Designing a minibinder for a Clostridium acyl-ACP thioesterase

The target is an acyl-ACP thioesterase from Clostridium, a type of enzyme that releases fatty acids from acyl carrier protein. The site spans several strands and their neighboring loops, where aromatic side chains lie among lysines and arginines.

Target sequence: MSKSFTKKYEIHYYEVNSKMRCKLPSIINFLEDVGTQQSESLGGGIEYCKKNNCGWVFYKYDIKIHRYPLFGETISITTEPVGFKKFYGLRNYKINDEAGNIIGEGSALFFLIDIEKRRPMRIQQEQYDFYGVDGDIDYNISMDKIEKIDENQYNKQFSIRYSDIDSNNHVNNVKYFEWAMEAIPLDVINNYELRRIKVIFEKETNYGEVISSSATIKVLDDNKLKSYHTIRNAEDVDAALIEAEWEKCAH

The starting binder has 66 residues: MTIKELERAIYFKSSDEFLDFVDEELDNAEKKRKSGEITKEERDEIYEFIADFMKNYFAENFFRFI

Predicted complex (target, then binder):
């Protein structure tokens, strides 16, 4: 039986936007942190991965947010590895407020990478044991698809900064979410709330590159928008594809 | 057929189609092992081939994982 793990997060000053609401990138950071903390507690964390020349990498997200927490609010995030299949795993998330209401949920797909060979590797039996996963799932892990469209309504460029880089010259995944949102017109950011975001990571980006962030907005109805994003590296190759759904703010 | 020949013979419009293909090939190999068509060792060799296929596809499209 797979093991769940729960961590509480108090929303800090630096995690909120100008409306004092938790930012989407901050929520993504919490999701990545809660998974990392579970791995550390079970023996499959940083030390295990270093000794075995492996690492888990995020490949795909599908995250729904029903309500953004406010400054000073405490939320609980529960995560569970729901299944492995040879090279990849699926992890679920549930976000609860203090009253126990579900305010968000989502899924992430991860690959286990052989760092020396620079390729996916078969998940070790020890990983199954750490997380209490009894064996491979016997069904296809299917997450909703992400559509790439050929239209680029809005475009911005960003230089990859020192502060964007994690420990091994790898751009923090959270930056892709930030770059995508920066291409959206401010009018949309101010009058709509993002309710769902799907991301697939295509290619790495590196310090010193100038990346491009393109976005296209489609009106679904009077209260709902859909946005399509492509993040491209310096060689004009897709680094990430993003699809988001937006709902008009009540106020 | 080499990994590069397989890549050229199979065109994917998206990363999701690539994942679906990998998933199907993993399932097919396990079905063959369960039916006795191939041994566990032969299935594991197929898994290594699939890992190399994914490496080459990632090198062209998904290199960000390392």
């Amino acid at each position: 039986m797979s093991k769940s793990f729960t961590k509480k997060y108090e929303i800090h000053y630096y995690e909120v936007n100008s409306k004092m609401r938790c930012k989407l990138p901050s929520i993504i950071n919490f999701l990545e942190d809660v998974g990392t903390q579970q791995s550390e507690s079970l023996g499959g964390g940083i030390e295990y991965c270093k000794k075995n020349n492996c690492g888990w990498v995020f490949y795909k997200y599908d995250i729904k947010i029903h309500r953004y927490p406010l400054f000073g609010e405490t939320i609980s995030i529960t995560t569970e590895p729901v299944g492995f299949k040879k090279f990849y795993g699926l992890r679920n998330y549930k976000i609860n407020d203090e009253a126990g209401n579900i305010i968000g949920e989502g899924s992430a797909l991860f690959f286990l990478i052989d760092i020396e060979k620079r390729r996916p590797m078969r998940i070790q039996q020890e990983q199954y044991d750490f997380y209490g996963v009894d064996g491979d799932i016997d069904y296809n892990i299917s997450m909703d698809k992400i559509e790439k469209i050929d239209e680029n309504q809005y475009n911005k460029q960003f230089s990859i900064r020192y502060s964007d880089i994690d420990s091994n010259n790898h751009v923090n995944n959270v930056k892709y979410f930030e770059w995508a949102m920066e291409a959206i017109p401010l009018d949309v950011i101010n009058n709509y709330e993002l309710r769902r975001i799907k991301v697939i990571f295509e290619k790495e980006t590196n310090y010193g590159e100038v990346i491009s962030s393109s976005a296209t907005i489609k009106v679904l109805d009077d209260n709902k928008l859909k946005s399509y994003h492509t993040i491209r590296n310096a060689e004009d190759v897709d680094a990430a594809l993003i699809e988001a759904e937006w709902e008009k703010c009540a106020h | 057929m080499t990994i590069k020949e397989l890549e050229r013979a199979i065109y994917f419009k998206s990363s999701d189609e690539f994942l679906d293909f990998v998933d199907e090939e993993l399932d097919n190999a396990e079905k063959k092992r369960k039916s006795g068509e191939i041994t566990k060792e032969e299935r594991d060799e197929i898994y290594e081939f699939i890992a190399d296929f994914m490496k080459n596809y990632f090198a062209e499209n998904f290199f960000r994982f390392i």

Every structure and every change in binding described here comes from computation, not measurement. Each variant is built on the best design so far, the incumbent, and compared with it.

The first variant carries E48D, R64F and I66M. Binder E48, in helix 3, forms a salt bridge with target R119. In the binder's tail, R64 grazes target H170 and I66 has no steady partner. Computationally, this variant binds comparably to the starting design, which stays. F64 packs against target N173, Y176 and F201, and M66 against target W56, F58 and F110, but the shorter D48 hardly reaches its arginine. Gains and losses may cancel.

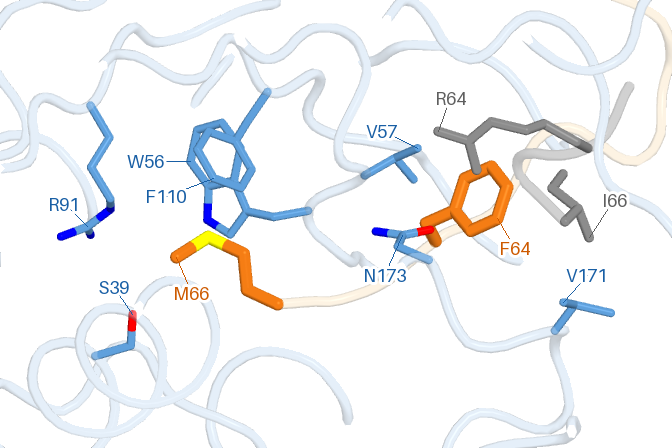
R64F and I66M near target W56, F110 and N173, with old side chains gray, new ones orange and target residues blue. Throughout, dashed lines are the polar contacts of just the one model drawn; the discussion ignores those that don't recur across predictions.

Next come L19T, D23G and R64S. In helix 2, L19 rests on target Y59 and F111, while D23 pairs with target K85 and hydrogen-bonds to target Y88. R64 has only its glancing contact. Predicted affinity turns out lower, and the variant is dropped. No reliable pose emerges to explain this, though a polar threonine could be a poor match for two aromatic rings.

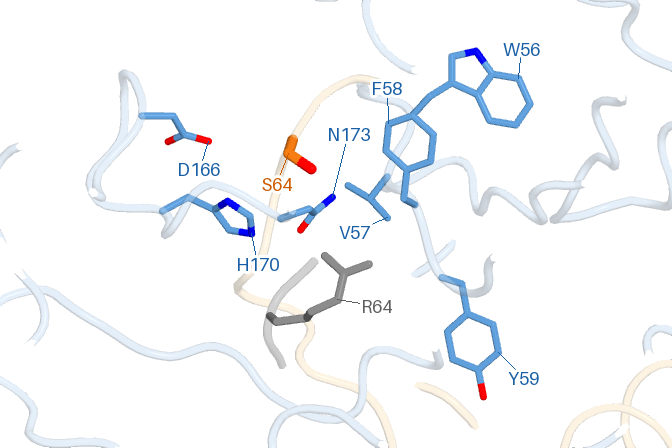
R64S laid onto the earlier pose, near target V57, H170 and N173.

Another variant combines R43K, D44F and R64K. In helix 3, R43 sits near the like charges of target K86 and R122, and D44 forms a salt bridge with the latter. R64 skims target H170. Assessed in the model, the variant binds about as strongly as the incumbent and is not kept. K64 hydrogen-bonds to target V171 and N173, and K43 leaves the interface. F44 trades a salt bridge for packing, perhaps offsetting any benefit.

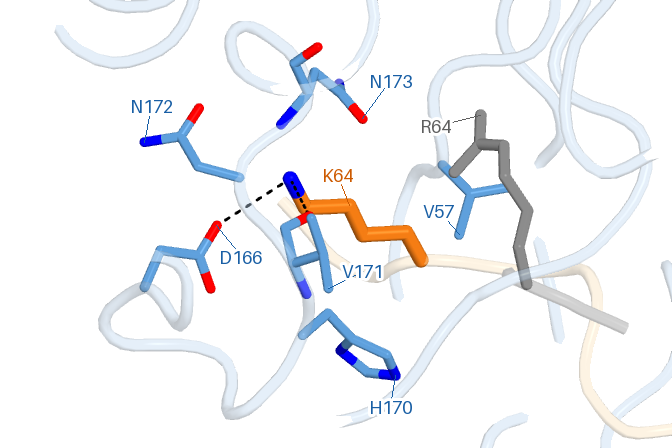
R64K beside target H170, V171 and N173.

D16E and F62G follow. Binder D16, in helix 2, pairs with target K60, lies against K145 and hydrogen-bonds to the I146 backbone. Binder F62, in the tail, has no lasting contact. The predicted verdict is a large gain, making this the incumbent. The pose shifts: E16 keeps the old partners and adds target Y59 and I200, while binder S15, L26 and F63 gain packing on target Y59, Y88 and F111, respectively. G62 scarcely meets the target. A longer acid, a more flexible tail or both may let the binder settle better.

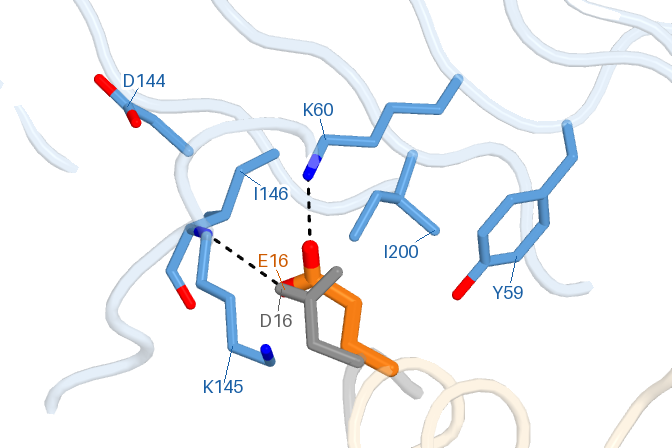
D16E among target Y59, K60, K145, I146 and I200.

The next mutations are L26I, D27S and I66L. In helix 2, L26 lies against target K85 through Y88, and D27 pairs with target K85. At the tail's end, I66 touches target I113 and R118. With these in place, the binder is expected to bind more tightly, and all three carry forward. I26 keeps most of the packing, S27 hydrogen-bonds to target K85 and N140, and L66 moves to target V57 and H170. Binder E24 also bonds to target N140, so a richer polar network may contribute.

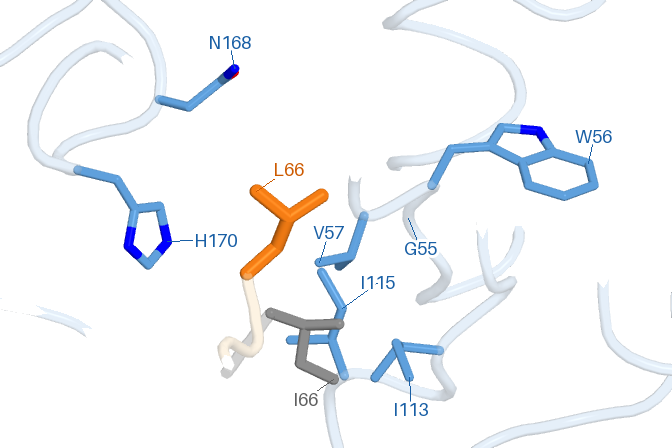
I66L near target V57, I113 and H170.

Then come L19V, R43E and F58W. Binder L19 touches target Y59 and F111, R43 sits near the positive target K86, and the binder's F58, in helix 3, has no steady contact. In the calculation this variant compares favorably and becomes the incumbent. V19 keeps both aromatic partners, E43 brushes target K86, and W58 packs against target F111 and P120. The larger ring and the relief of repulsion are both plausible causes.

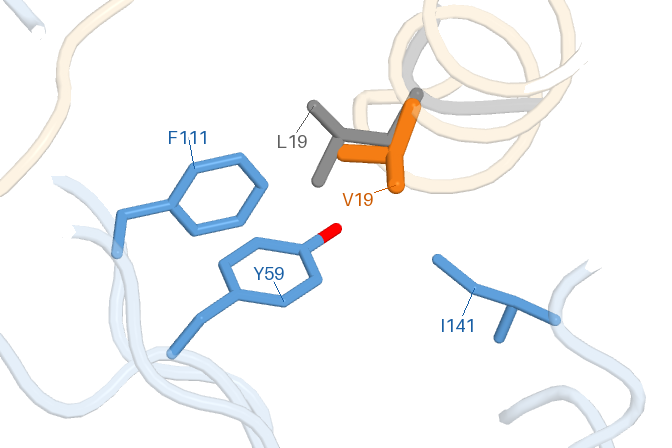
L19V beside target Y59, F111 and I141.

L6V, S14D and I38M alter helix 1 and two loop positions, none in steady contact with the target. Predicted affinity is essentially unchanged, and the incumbent stays. The new residues also remain off the interface, which probably explains the result.

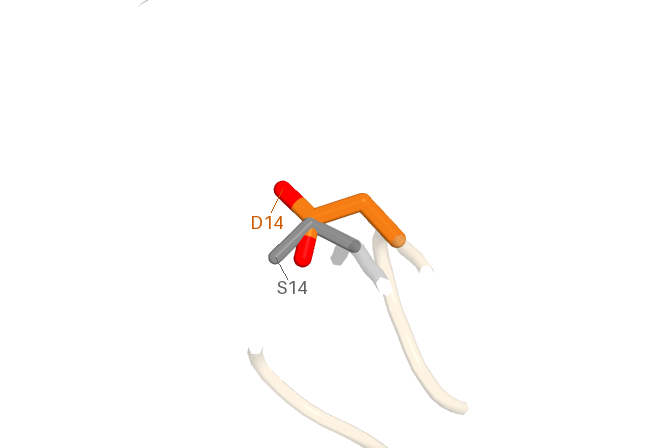
S14D, with no target residue close enough to draw.

The next variant carries D23N, G62A and L66K. Binder D23 nestles among target K85, Y88, N140 and I141, G62 skims target E202 and K203, and L66 now lacks a steady partner. Assessed against the target, it is predicted to bind less strongly and is set aside. K66 gains a salt bridge with target E32 and A62 touches target E204, but N23 retains only packing on target Y88. The cost could lie with the asparagine or with a stiffer, rearranged tail.

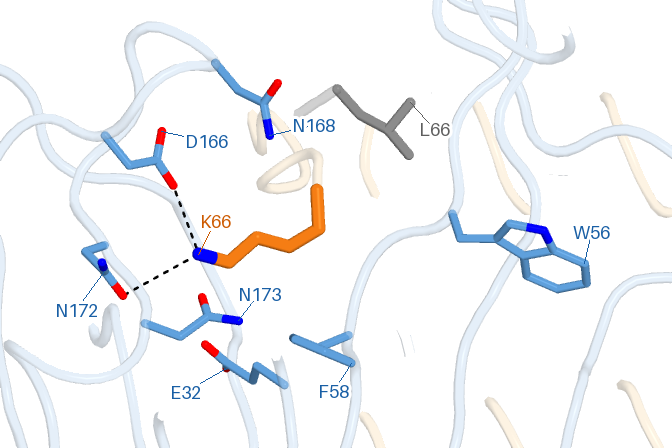
L66K near target E32, W56, F58 and N173.

A51I and F65I change two packing residues: A51 in helix 3 rests on target F87, and F65 in the tail on target V57. The computed verdict is a loss, so neither is kept. I65 shifts to target I113, and I51 adds target R119 and P120. Meanwhile, binder E48 and K55 lose polar contacts, suggesting that bulk at position 51 may displace its neighbors.

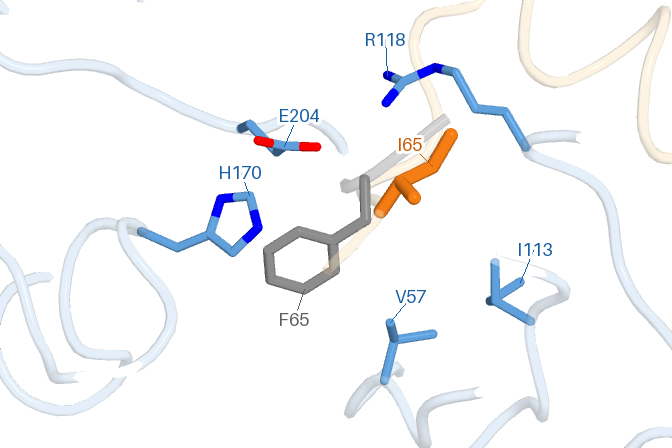
F65I near target V57, I113 and R118.

E16R, E43I and K55R come next. Binder E16 holds its salt bridge to target K60, E43 brushes target K86, and K55 in helix 3 bonds to the target's K117 backbone while lying along R119. Once they are introduced, modelled binding is far looser, and the incumbent stands. R16 and I43 have no stable contacts, R55 sits near the like charge of target R119, and binder S15 loses target Y59. Binder E17 takes over the salt bridge, apparently without compensating. Reversing a charge beside two target lysines is a likely contributor.

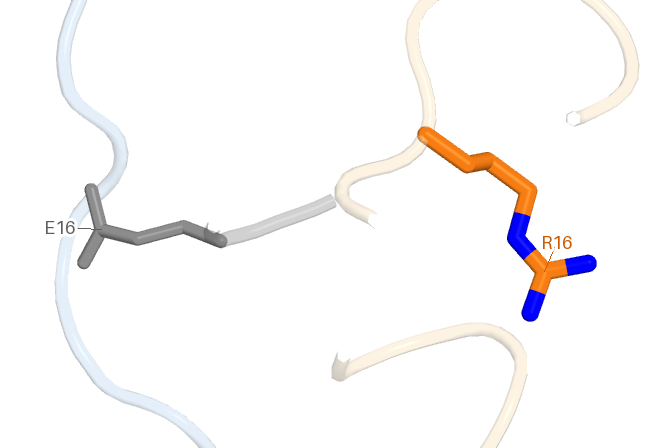
E16R, with no target residue within drawing distance.

E16D, D20W and D44Y change three acids that pair with target K60, K145 and R122, respectively. Computationally, this binder compares unfavorably with the incumbent and is discarded. D16 keeps all of the glutamate's partners. W20 turns to target N140 and S142, Y44 hydrogen-bonds to target R122, and binder V19 loses target F111. The two missing salt bridges seem a likelier cause than the shorter acid.

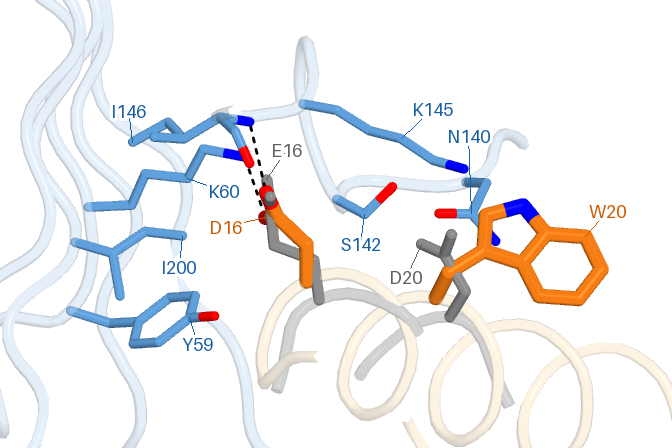
E16D and D20W near target K60, N140, S142 and K145.

Another variant joins S15A, D52E and F65Y. Binder S15, in helix 2, hydrogen-bonds to target Y59 and E202, D52 in helix 3 pairs with target R119, and F65 touches target V57. Predicted affinity comes out lower, leaving the incumbent in place. E52 keeps the salt bridge and Y65 adds target H170, but A15 has no hydroxyl for the serine's side-chain bonds. That may matter, as may a backbone bond lost between binder E48 and target R119.

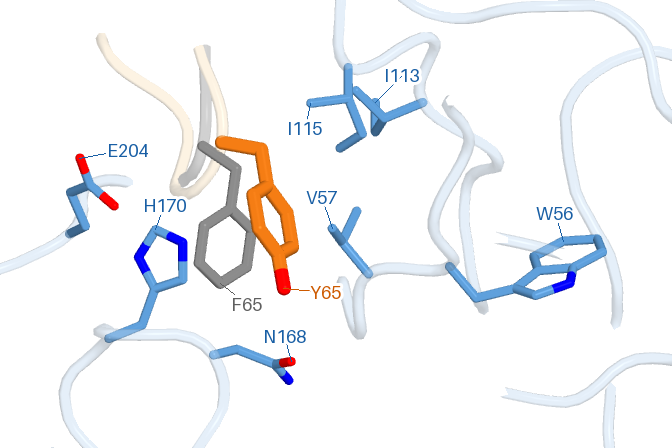
F65Y beside target V57 and H170.

Now D23N is paired with K55I. Binder D23 bonds to target K85, Y88 and I141, and binder K55 to the backbone of target K117. When binding is modelled, the variant holds far less strongly and is dropped. N23 makes only a backbone hydrogen bond to target K85. I55 packs on target R119 and P120, but its side chain cannot donate a hydrogen bond. Weakening polar attachments on both helices at once may be the problem.

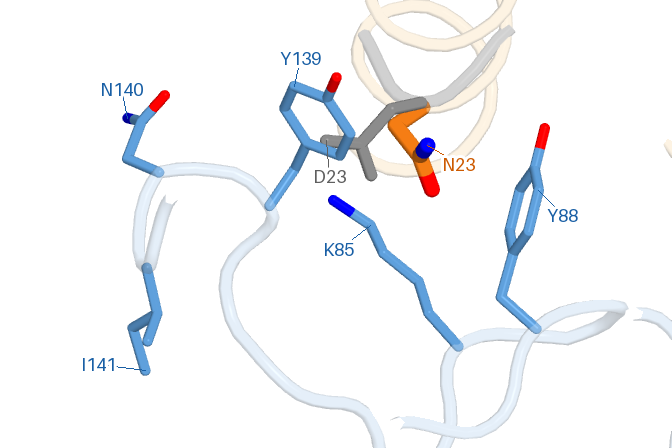
D23N among target K85, Y88, N140 and I141.

I26S, M54Y and F63R replace three hydrophobic residues. I26 covers target K85 through Y88, M54 in helix 3 touches target F87 and P120, and F63 rests on target V57 and Y59. The predicted verdict is a loss, and the incumbent remains. S26 and R63 make only glancing contacts, while Y54 exchanges target F87 for F111. Binder A51 also loses target F87, so reduced hydrophobic packing is a reasonable explanation.

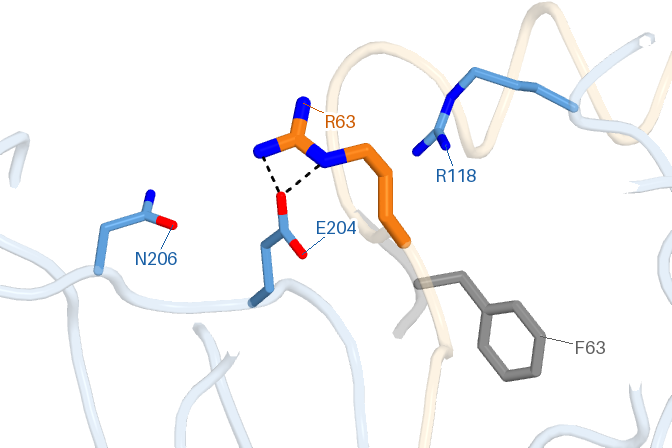
F63R near target R118, E204 and N206.

K4E and S14D add negative charge in helix 1 and the following loop, where neither original residue engages the target. With both in place, the binder is expected to bind much as before, and neither carries forward. The new acids find no partner, suggesting that charge does little away from the interface.

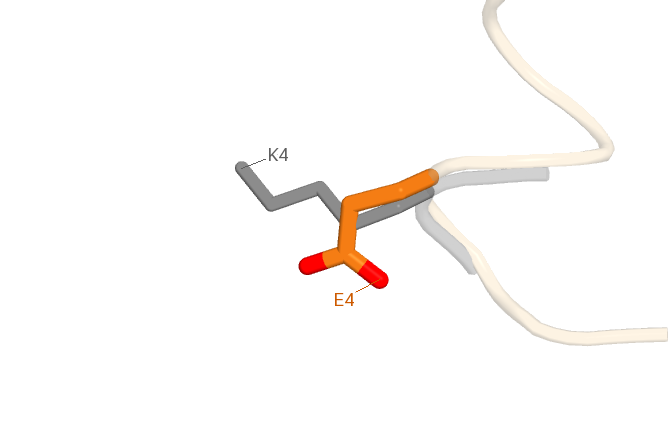
K4E, with no target residue near enough to show.

E16M, D52R and K55H alter the binder residues that bond to target K60, R119 and the K117 backbone, respectively. Computed binding compares very unfavorably with the incumbent, which stays. M16 still packs against target K145 and I200 but loses the salt bridge. R52 confronts target R119 with a like charge, and H55 bonds to the backbone of target R118. Losing two charge pairs while adding a repulsion probably accounts for much of the drop.

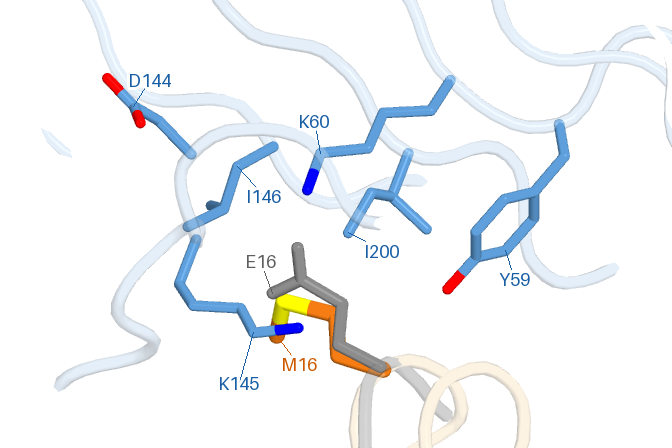
E16M among target Y59, K60, K145 and I200.

Y11S and D23G change a loop tyrosine with no steady contact and the aspartate bonded to target K85, Y88 and I141. Predicted affinity turns out about the same, so the incumbent is retained. G23 makes just a backbone bond to target K85, and binder S27 loses target N140. The contacts do not explain this tolerance, which cautions against blaming the earlier losses simply on removing D23.

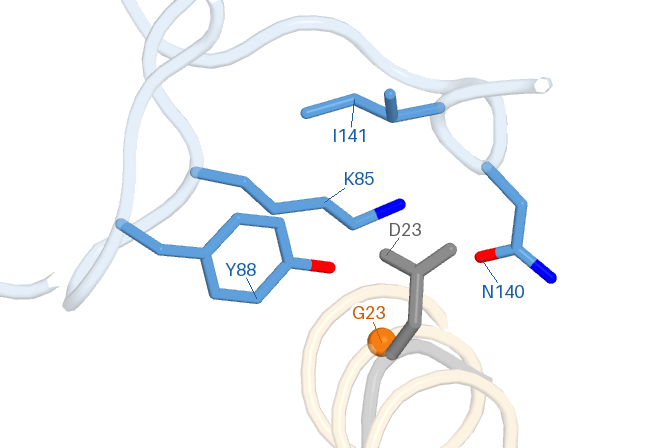
D23G near target K85, Y88, N140 and I141.

The best design overall carries D16E, L19V, L26I, D27S, R43E, F58W, F62G and I66L. It is predicted to bind far better than the start, with a confidently modelled interface.

Final sequence: MTIKELERAIYFKSSEEFVDFVDEEISNAEKKRKSGEITKEEEDEIYEFIADFMKNYWAENGFRFL

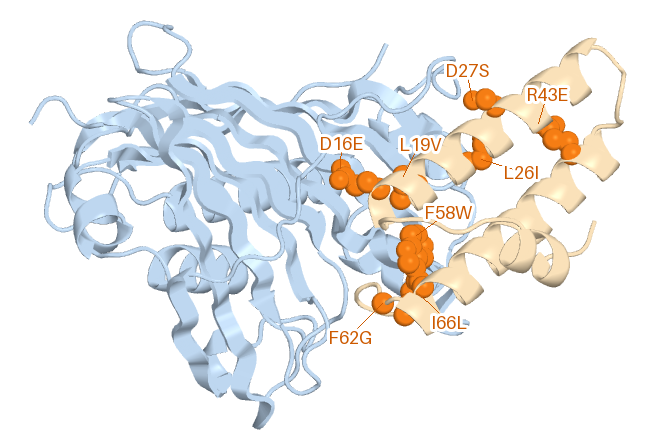
The final complex, with the target pale blue, the binder pale orange and side chains that differ from the start as orange spheres.

The predictions favor a binder that sets acids directly against this target's positive residues: E16 at target K60, D20 at target K145, and D44, E48 and D52 along target R122 and R119. They also favor hydrophobic cover for the target's aromatic patch, with V19 on target Y59 and F111, I26, a small A51 and M54 around target F87, W58 on target F111 and P120, and F63 and F65 on target V57. Serines at binder positions 15 and 27 and a lysine at 55 supply hydrogen bonds, while a glycine at 62 may help the tail settle.

Because the mutations come in groups, these preferences are inferences. All three of the largest predicted losses replace binder K55, and two also remove the acid at 16, so both features are best preserved. The predictions further discourage a positive charge at binder position 52, aromatics replacing the acids at 20 and 44 together, and polar residues at 19, 26 or 63. Position 23 can tolerate glycine despite its many contacts, although both variants with asparagine there fare worse. Changes away from the interface leave predicted binding about where it is.